Nanobody variants against an integrase catalytic domain-containing protein

The target is an integrase catalytic domain-containing protein from the Microgenomates group, and the binder is a nanobody of 116 residues. Both chains are numbered sequentially from their first residue, so antibody numbering schemes do not apply.

Target sequence: MHVKNTHTVGYLQMDVKYLTPELTGLPWTCFEYAVIDIYSRYKEVVILNHLDEDGAIASLLEIIPKLPFKSLFLQTDNGLEFQTRFRTFVKGLGMEYHYIHKRTPNENAVIERSFRTDQDEFLYRLEMPPQNYDELRIWFANWIREYNYERPHLGINLQTPYEVVANVMSD

Starting nanobody, the first baseline: EVQLVESGGGLVQAGGSLRLFCAASGFTVSDYLIAWLRQAPGKRREWVALIFSDGTTLYADSVKDRFTISRDNAKNTVSLQMNSLKPEDTAIYFCARVSTNIPALWGQGTQVTVSS

Co-folded model of the target and the binder:
């Protein structure tokens, strides 16, 4: 079955992008754990040096309180980081959990587009590599603030993600 | 006023045990997810143990089988029993209330130092 029709905030996708040395200039791969709201495109990320269930739980634990709306549903693929312990955590937060099979066009397009945007508009435009993991995290946090509060998005009629959130929350 | 206050930190020898307490005021701990997290010098804050409103618990792999989170509803506290302590467990330990519909609430933290 498909993701429920979302005309409001709180319907989230989560996935992980590999931040390879080619992308960042660091000598080892980092992992961008990203959560995005399907309706508003509001996005939060956590950058970790490992890819596992503990990292997925840590990332969601950090991200959920930063979201300016109630989180209702979470979708992921069936990756190893999103298995039993992670799903127990999501249900313990009071959220509904859905997994999706591989890339289906309508179900995963939002988070995949957001990773493409991170790559093309932030990572490929770095003039110098970050000196270390901590600097990359700081630069990524600044980029995500721009993504949410300053960048117009075609998929939401050239609004910023926060403008969409603000409009929904005022109703 | 809602708050969380951690206590029970201190200096302990490697292999020893310590029990931390998280006292809540202004809300009922059994209504929420309560987390223990820690932050070692120069490192990110990381979760170590979670207890959900229904009493289910989860542990980070690094502390599994050594740490036990529990809840005392009569005292409105959550505790963390830490056994077989290692120098790597040295950190400031925080408790937090986490929810999808209100901001996270943090305690001030309590220092745990494990000497070799």

The structures are models, and every effect on binding described here comes from a computed interface score, not from an experiment.

1. The first variant is Thr100Val, in the binder's CDR3. In the baseline, Thr100 packs against the target's Ile64, Ser71, Leu93 and Met95. The prediction puts the variant level with the baseline, which stays unchanged. Val100 keeps Ile64, Ser71 and Met95 but loses Leu93. Valine is close to threonine in size, which may be why so little changes.

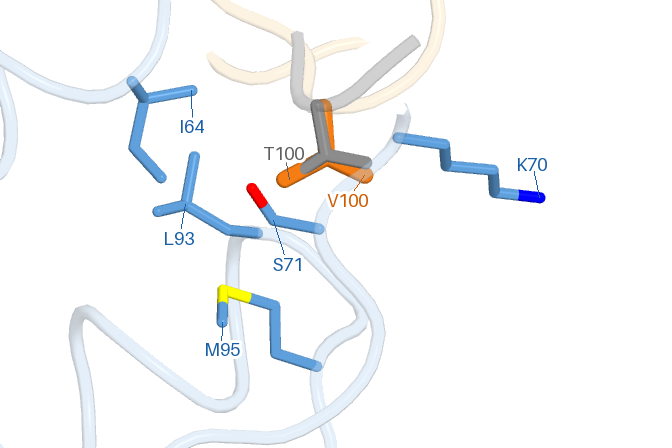
Close-up of Thr100Val, with the old side chain in gray, the new one in orange and target residues, including Ile64, Ser71, Leu93 and Met95, in blue. Throughout, dashed lines are the polar contacts of just the one model drawn; the description keeps to bonds found in a majority of the models.

2. The next variant is Leu33Phe/Leu50Glu, in CDR1 and CDR2. Leu33 packs against the target's Phe89 and Leu93, and Leu50 also rests on Phe89. The variant falls far behind in the prediction and is not kept. The model no longer settles on a reliable placement, so there are no new contacts to interpret. A charged glutamate probably suits this greasy surface poorly, but the two swaps are not separated here.

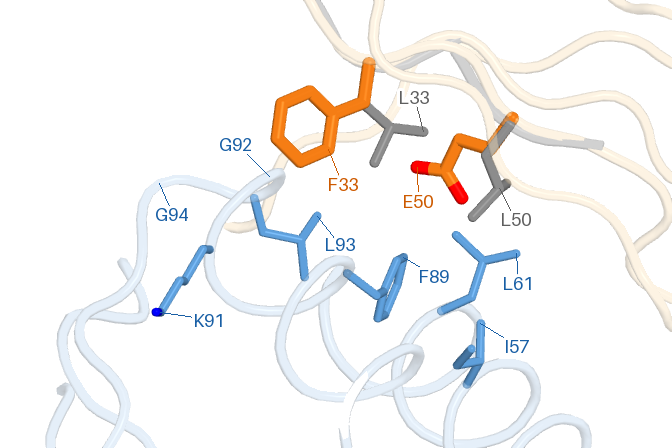
Close-up of Leu33Phe/Leu50Glu, laid onto the earlier design's pose, near target residues including Leu61, Phe89 and Leu93.

3. Leu58Tyr changes a CDR2 leucine that packs against the target's Arg85, Thr88 and Phe89. It comes out far behind in the prediction, so Leu58 stays. Tyr58 gains a hydrogen bond to Thr88 and still touches Arg85, but it loses Phe89. Elsewhere in the binder, Leu33 also loses Phe89, and Asp61 loses both its packing on the target's Asp54 and its salt bridge with Arg85. The larger, more polar side chain probably fits poorly here, and one new hydrogen bond does not make up for the losses.

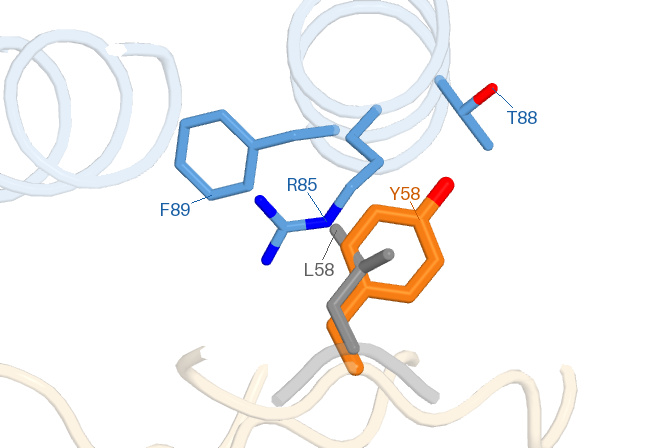
Close-up of Leu58Tyr, with the target's Arg85, Thr88 and Phe89.

4. Ser53Val swaps a small polar CDR2 residue for a greasy one. Ser53 has no steady contact with the target. The variant comes out ahead in the prediction, and Val53 joins the baseline. The new side chain has no steady target contact either, so the modelled contacts do not explain the gain.

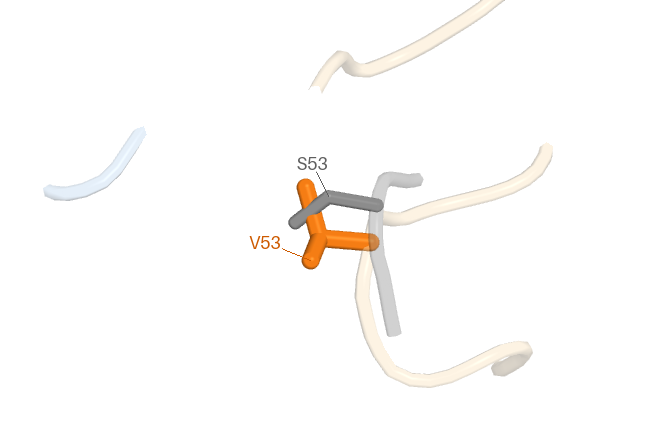
Close-up of Ser53Val, where no target residue is close enough to be drawn.

5. Phe52Tyr tests the neighboring CDR2 position. Phe52 packs against the target's Thr88, Phe89 and Gly92. In the prediction this variant comes out far behind, and Phe52 is retained. Tyr52 keeps all three contacts, and its side chain adds a hydrogen bond to the backbone of Phe89. But the binder's Leu58 loses Thr88 and Phe89, and Thr100 loses Ile64. The added polar group may disturb this greasy patch more than its hydrogen bond helps.

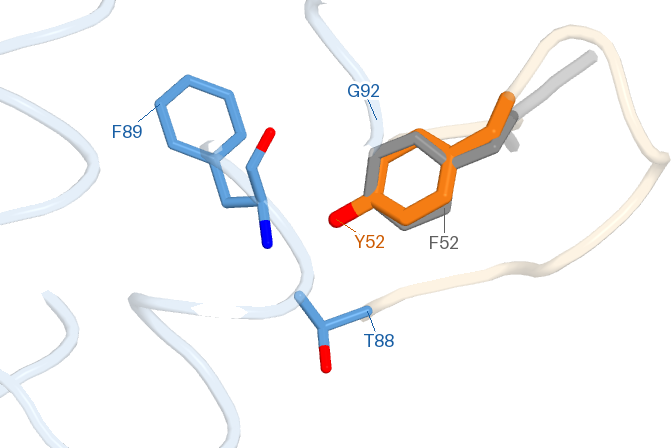
Close-up of Phe52Tyr, with the target's Thr88, Phe89 and Gly92.

6. Phe52Glu/Thr56Gln returns to that position and adds a second CDR2 swap. Phe52 has the contacts just described, while Thr56 makes only marginal contact with the target's Thr88. The pair lands behind the baseline in the prediction, though not by the widest margins seen so far, and is dropped. Glu52 holds on to Thr88 and Gly92 but gives up Phe89, and Gln56 is as marginal as Thr56 was. Trading an aromatic ring for a charge beside Phe89 is a plausible cause, although the swaps were made together.

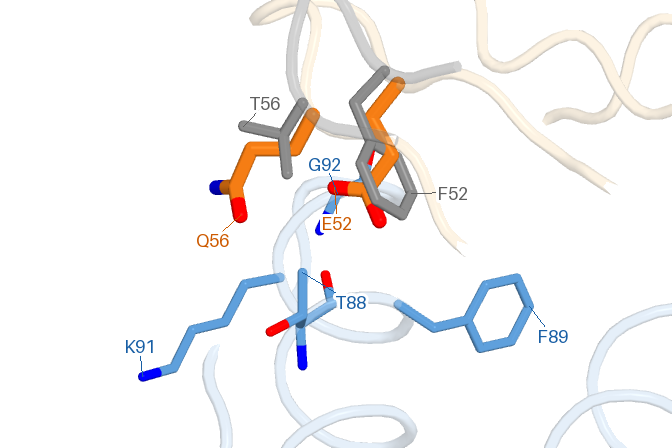
Close-up of Phe52Glu/Thr56Gln, with target residues including Thr88, Phe89 and Gly92.

7. Thr100Val/Asn101Gly revisits CDR3. Thr100 packs against the target's Ile64, Ser71, Leu93 and Met95, and Asn101 lies against Lys70. The prediction separates this variant from the baseline by next to nothing, and the baseline stands. Val100 now touches Ile64 and Lys70 only, while Gly101 grazes Phe69 and Lys70. The contacts do not show why these losses cost so little.

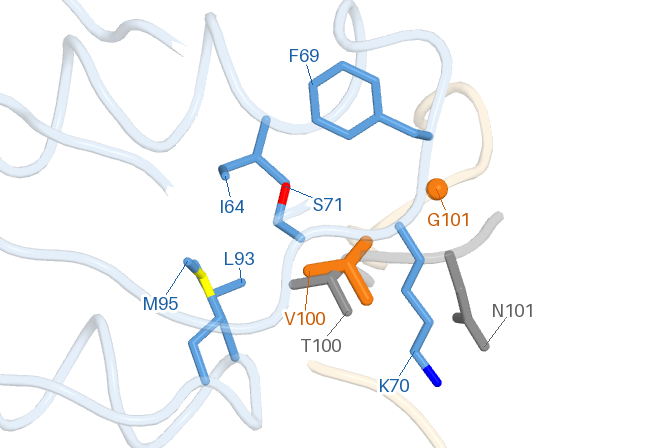
Close-up of Thr100Val/Asn101Gly, with target residues including Ile64, Phe69, Lys70 and Leu93.

8. Thr100Val is then made alone, this time on the baseline that carries Val53. Thr100 starts from the same four target contacts. Once more the variant is about even with the baseline in the prediction, and Thr100 remains. Val100 keeps Ile64, Ser71, Leu93 and Met95 and adds Lys70. The similar size of the two side chains probably explains why either is tolerated.

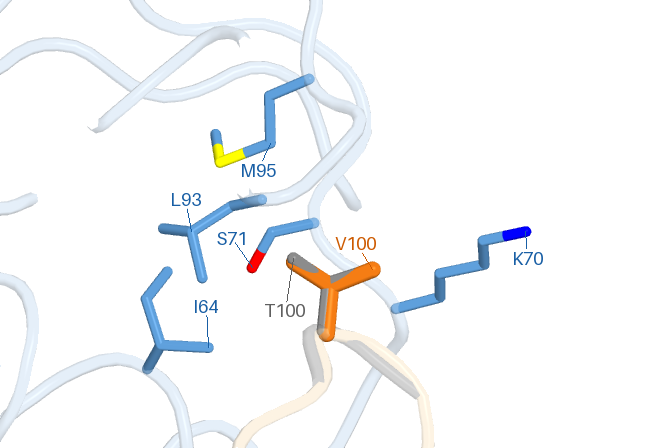
Close-up of Thr100Val on the baseline carrying Val53, with target residues including Ile64, Lys70, Leu93 and Met95.

9. Leu50Tyr isolates a CDR2 position changed earlier only as part of a pair. Leu50 packs against the target's Phe89. The swap leaves the variant far behind in the prediction, so the leucine stays. Again the model gives no dependable placement, and new contacts cannot be read from it. Tyrosine, like the glutamate tried before, brings polarity to a spot where leucine is purely greasy, which may be the shared problem.

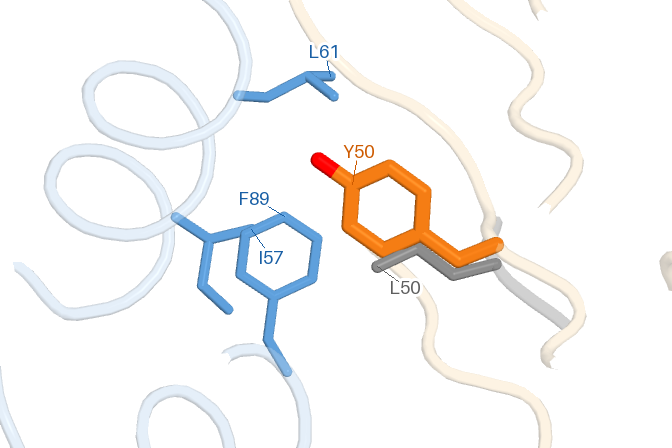
Close-up of Leu50Tyr, near the target's Ile57, Leu61 and Phe89.

10. Tyr59Trp/Val98Gly joins a CDR2 swap to one in CDR3. Tyr59 forms a hydrogen bond to the target's Arg85 through its backbone, and Val98 packs against Leu61. This variant is predicted to be far behind, and neither swap is kept. Trp59 preserves the backbone hydrogen bond, but Gly98 has no steady target contact, and the binder's Leu33 loses Leu93. Removing the greasy side chain at 98 is a likely contributor, though the pair does not prove it.

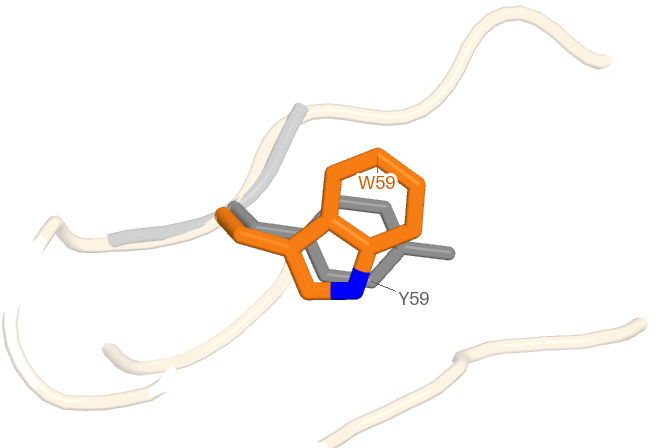
Close-up of Tyr59Trp, one of this variant's two swaps, with no target residue close enough to be drawn.

11. Tyr59Pro/Ser99Pro introduces two prolines. Tyr59 contributes its backbone hydrogen bond to the target's Arg85, and Ser99 makes only slight contact with Ile64. The variant ends up far behind in the prediction, leaving the baseline as it was. Pro59 still has the backbone hydrogen bond, and Pro99 still only grazes Ile64. The losses are at neighboring binder residues: Leu58 gives up Thr88 and Phe89, and Thr100 gives up Ile64. Nothing here shows which proline is responsible.

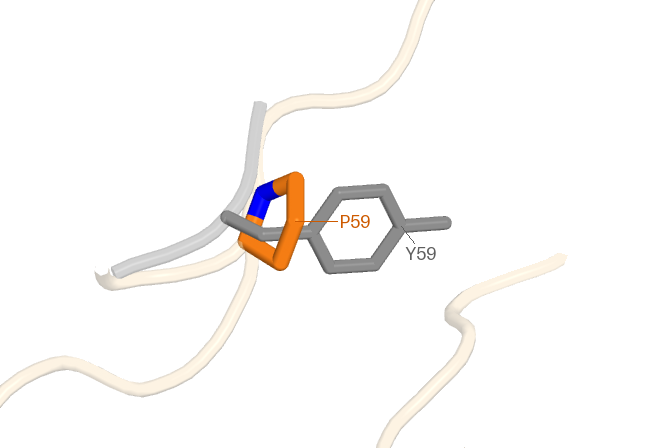
Close-up of Tyr59Pro, one of this variant's two swaps, with no target residue close enough to be drawn.

12. Phe52Met/Ser99Pro puts a flexible greasy side chain at 52 and repeats the proline at 99. Phe52 packs against the target's Thr88, Phe89 and Gly92, and Ser99 grazes Ile64. The pair comes out behind in the prediction and is set aside. Met52 keeps all of Phe52's contacts, and Pro99 is as marginal as Ser99. The one listed loss is between the binder's Thr100 and Met95, which is too little to explain the result with confidence.

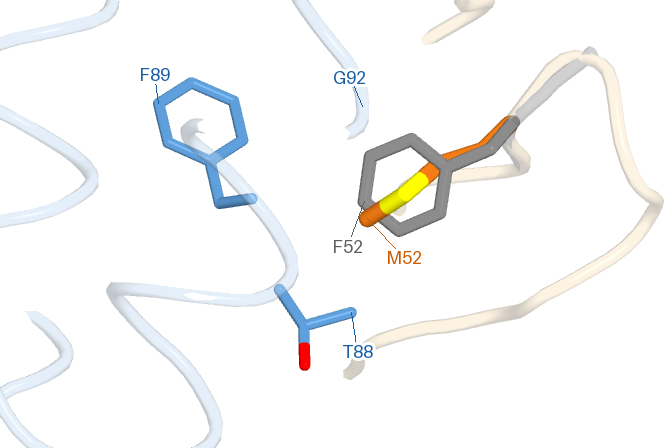
Close-up of Phe52Met, one of this variant's two swaps, with the target's Thr88, Phe89 and Gly92.

13. Phe52Thr/Val98Phe shrinks the side chain at 52 and enlarges the one at 98. Phe52 covers Thr88, Phe89 and Gly92 on the target, while Val98 packs against Leu61. The variant comes out ahead in the prediction, and both swaps enter the baseline. Thr52 keeps only Gly92, and Thr100 loses Ile64, but Phe98 holds Leu61 and also reaches Pro65. The larger aromatic side chain at 98 may outweigh what is lost, though neither swap is tested alone.

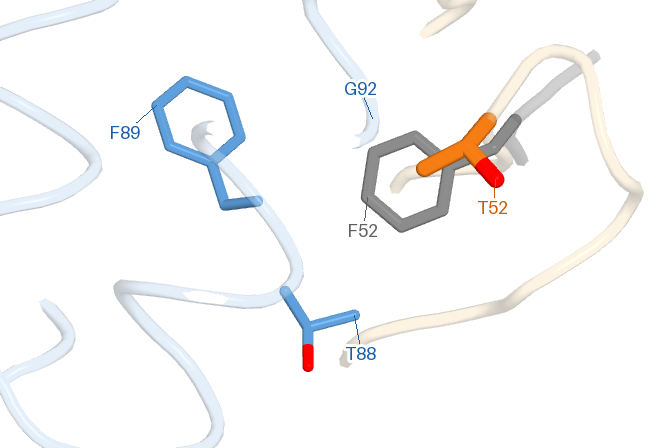
Close-up of Phe52Thr, one of this variant's two swaps, with the target's Thr88, Phe89 and Gly92.

14. Thr52Ser/Thr100Tyr builds on that new baseline. Thr52 packs against the target's Gly92. Thr100 shares a backbone-to-backbone hydrogen bond with Ser71 and packs against Ser71, Leu93 and Met95. The variant is far behind in the prediction, so both threonines stay. Ser52 keeps Gly92. Tyr100 adds a backbone hydrogen bond with Leu93 and packing on Leu72 and Gly94, but loses Met95, while the binder's Leu33 gains Gly92. Tyrosine's bulk may be a poor fit at 100 despite the added contacts, but the paired swap leaves this open.

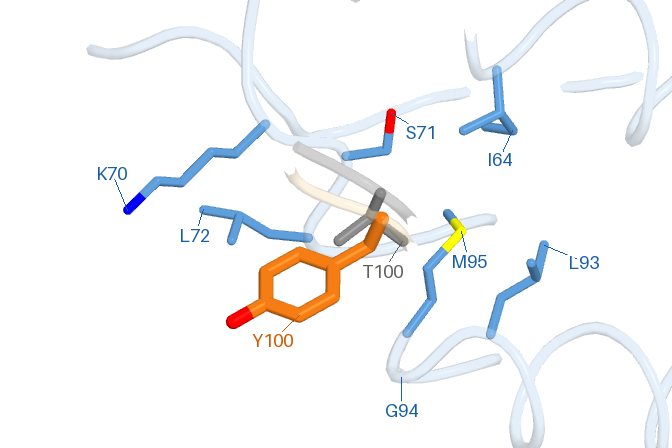
Close-up of Thr100Tyr, one of this variant's two swaps, with target residues including Ser71, Leu72, Leu93 and Gly94.

15. Thr100Ser makes the same CDR3 position slightly smaller. Thr100 has the backbone hydrogen bond with the target's Ser71 and packs against Ser71, Leu93 and Met95. Predicted binding is essentially unchanged, and the baseline keeps its threonine. Ser100 loses its packing on Leu93 but gains a backbone hydrogen bond with that residue, and its side chain bonds to the backbone of Ser71. Serine is also small and polar, which probably explains the tie.

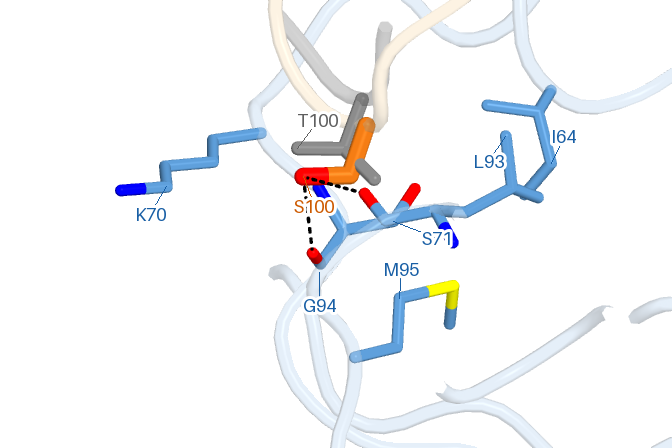
Close-up of Thr100Ser, with target residues including Ser71, Leu93 and Met95.

16. Phe98Tyr adds a hydroxyl to the CDR3 aromatic. Phe98 packs against the target's Leu61 and Pro65. The prediction gives neither residue a clear edge, and Phe98 stays. Tyr98 makes the same two contacts, so an aromatic ring of this size seems to be accepted with or without the polar group.

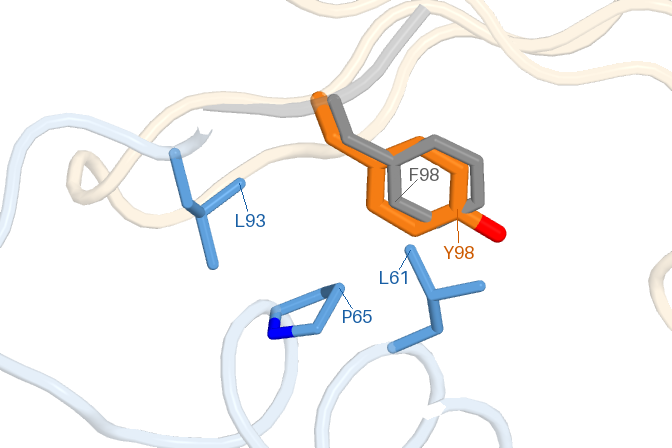
Close-up of Phe98Tyr, with the target's Leu61, Pro65 and Leu93.

17. Val53Ser restores the original CDR2 serine within the current baseline. Val53 makes only marginal contact with the target's Gly92. The two designs come out level in the prediction, and Val53 is kept. Ser53 is just as marginal. Valine's earlier advantage therefore does not reappear in this setting, and the contacts do not say why.

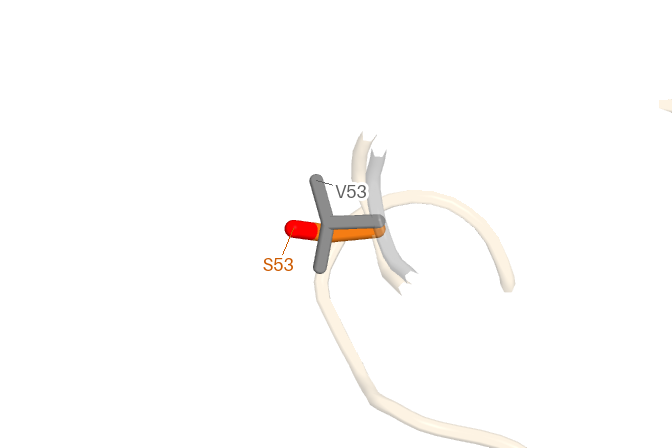
Close-up of Val53Ser, where no target residue is close enough to be drawn.

The overall best design is the baseline from the thirteenth variant, which carries Phe52Thr/Ser53Val/Val98Phe. It is predicted to be far ahead of the starting nanobody.

Final nanobody: EVQLVESGGGLVQAGGSLRLFCAASGFTVSDYLIAWLRQAPGKRREWVALITVDGTTLYADSVKDRFTISRDNAKNTVSLQMNSLKPEDTAIYFCARFSTNIPALWGQGTQVTVSS

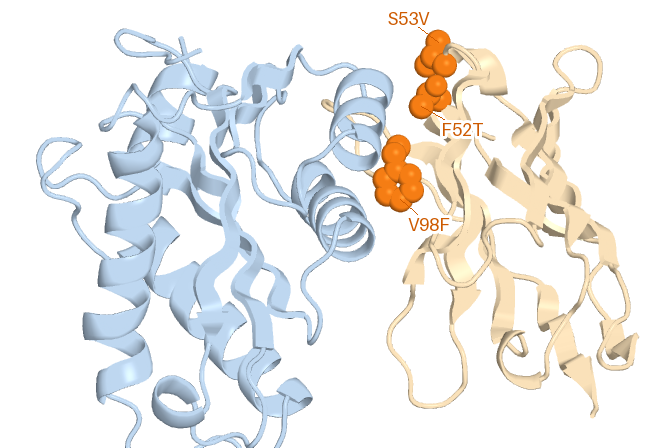
The whole final complex, with the target in pale blue, the binder in pale orange and the side chains that differ from the start as orange spheres.

What this target wants from a binder

The predictions favor compact, greasy side chains against the target's Phe89 and Leu93. Leu33, Leu50 and Leu58 of the binder fill this role. Tyrosine is far behind at both 50 and 58, and glutamate at 50 fails as part of a pair, so polar replacements there are best avoided. Position 33 was changed only in that same pair, which leaves its own preference unsettled.

In CDR3, position 98 favors an aromatic side chain over Leu61 and Pro65, with phenylalanine and tyrosine about equal. The case against glycine there, and for phenylalanine over valine, rests on paired swaps. Position 100 accepts threonine, valine or serine, while tyrosine looks too large, again from a pair.

Position 52 is harder to read. Tyrosine is clearly disfavored, and glutamate and methionine trail in pairs, yet threonine belongs to the best design. Position 53 touches little, and valine's benefit depends on the setting.

Around this core, the modelled interface also relies on residues that were never varied. Trp47 packs along Asp54, Ile57, Ala58 and Leu61, and its side chain forms a hydrogen bond to the backbone of Asp54. Arg44 pairs with Glu62, and Asp61 with Arg85. The sensible default is to keep these opposite charges matched and to avoid placing like charges together, since Arg44 already sits near the target's Arg137 and Asp61 near its Asp54.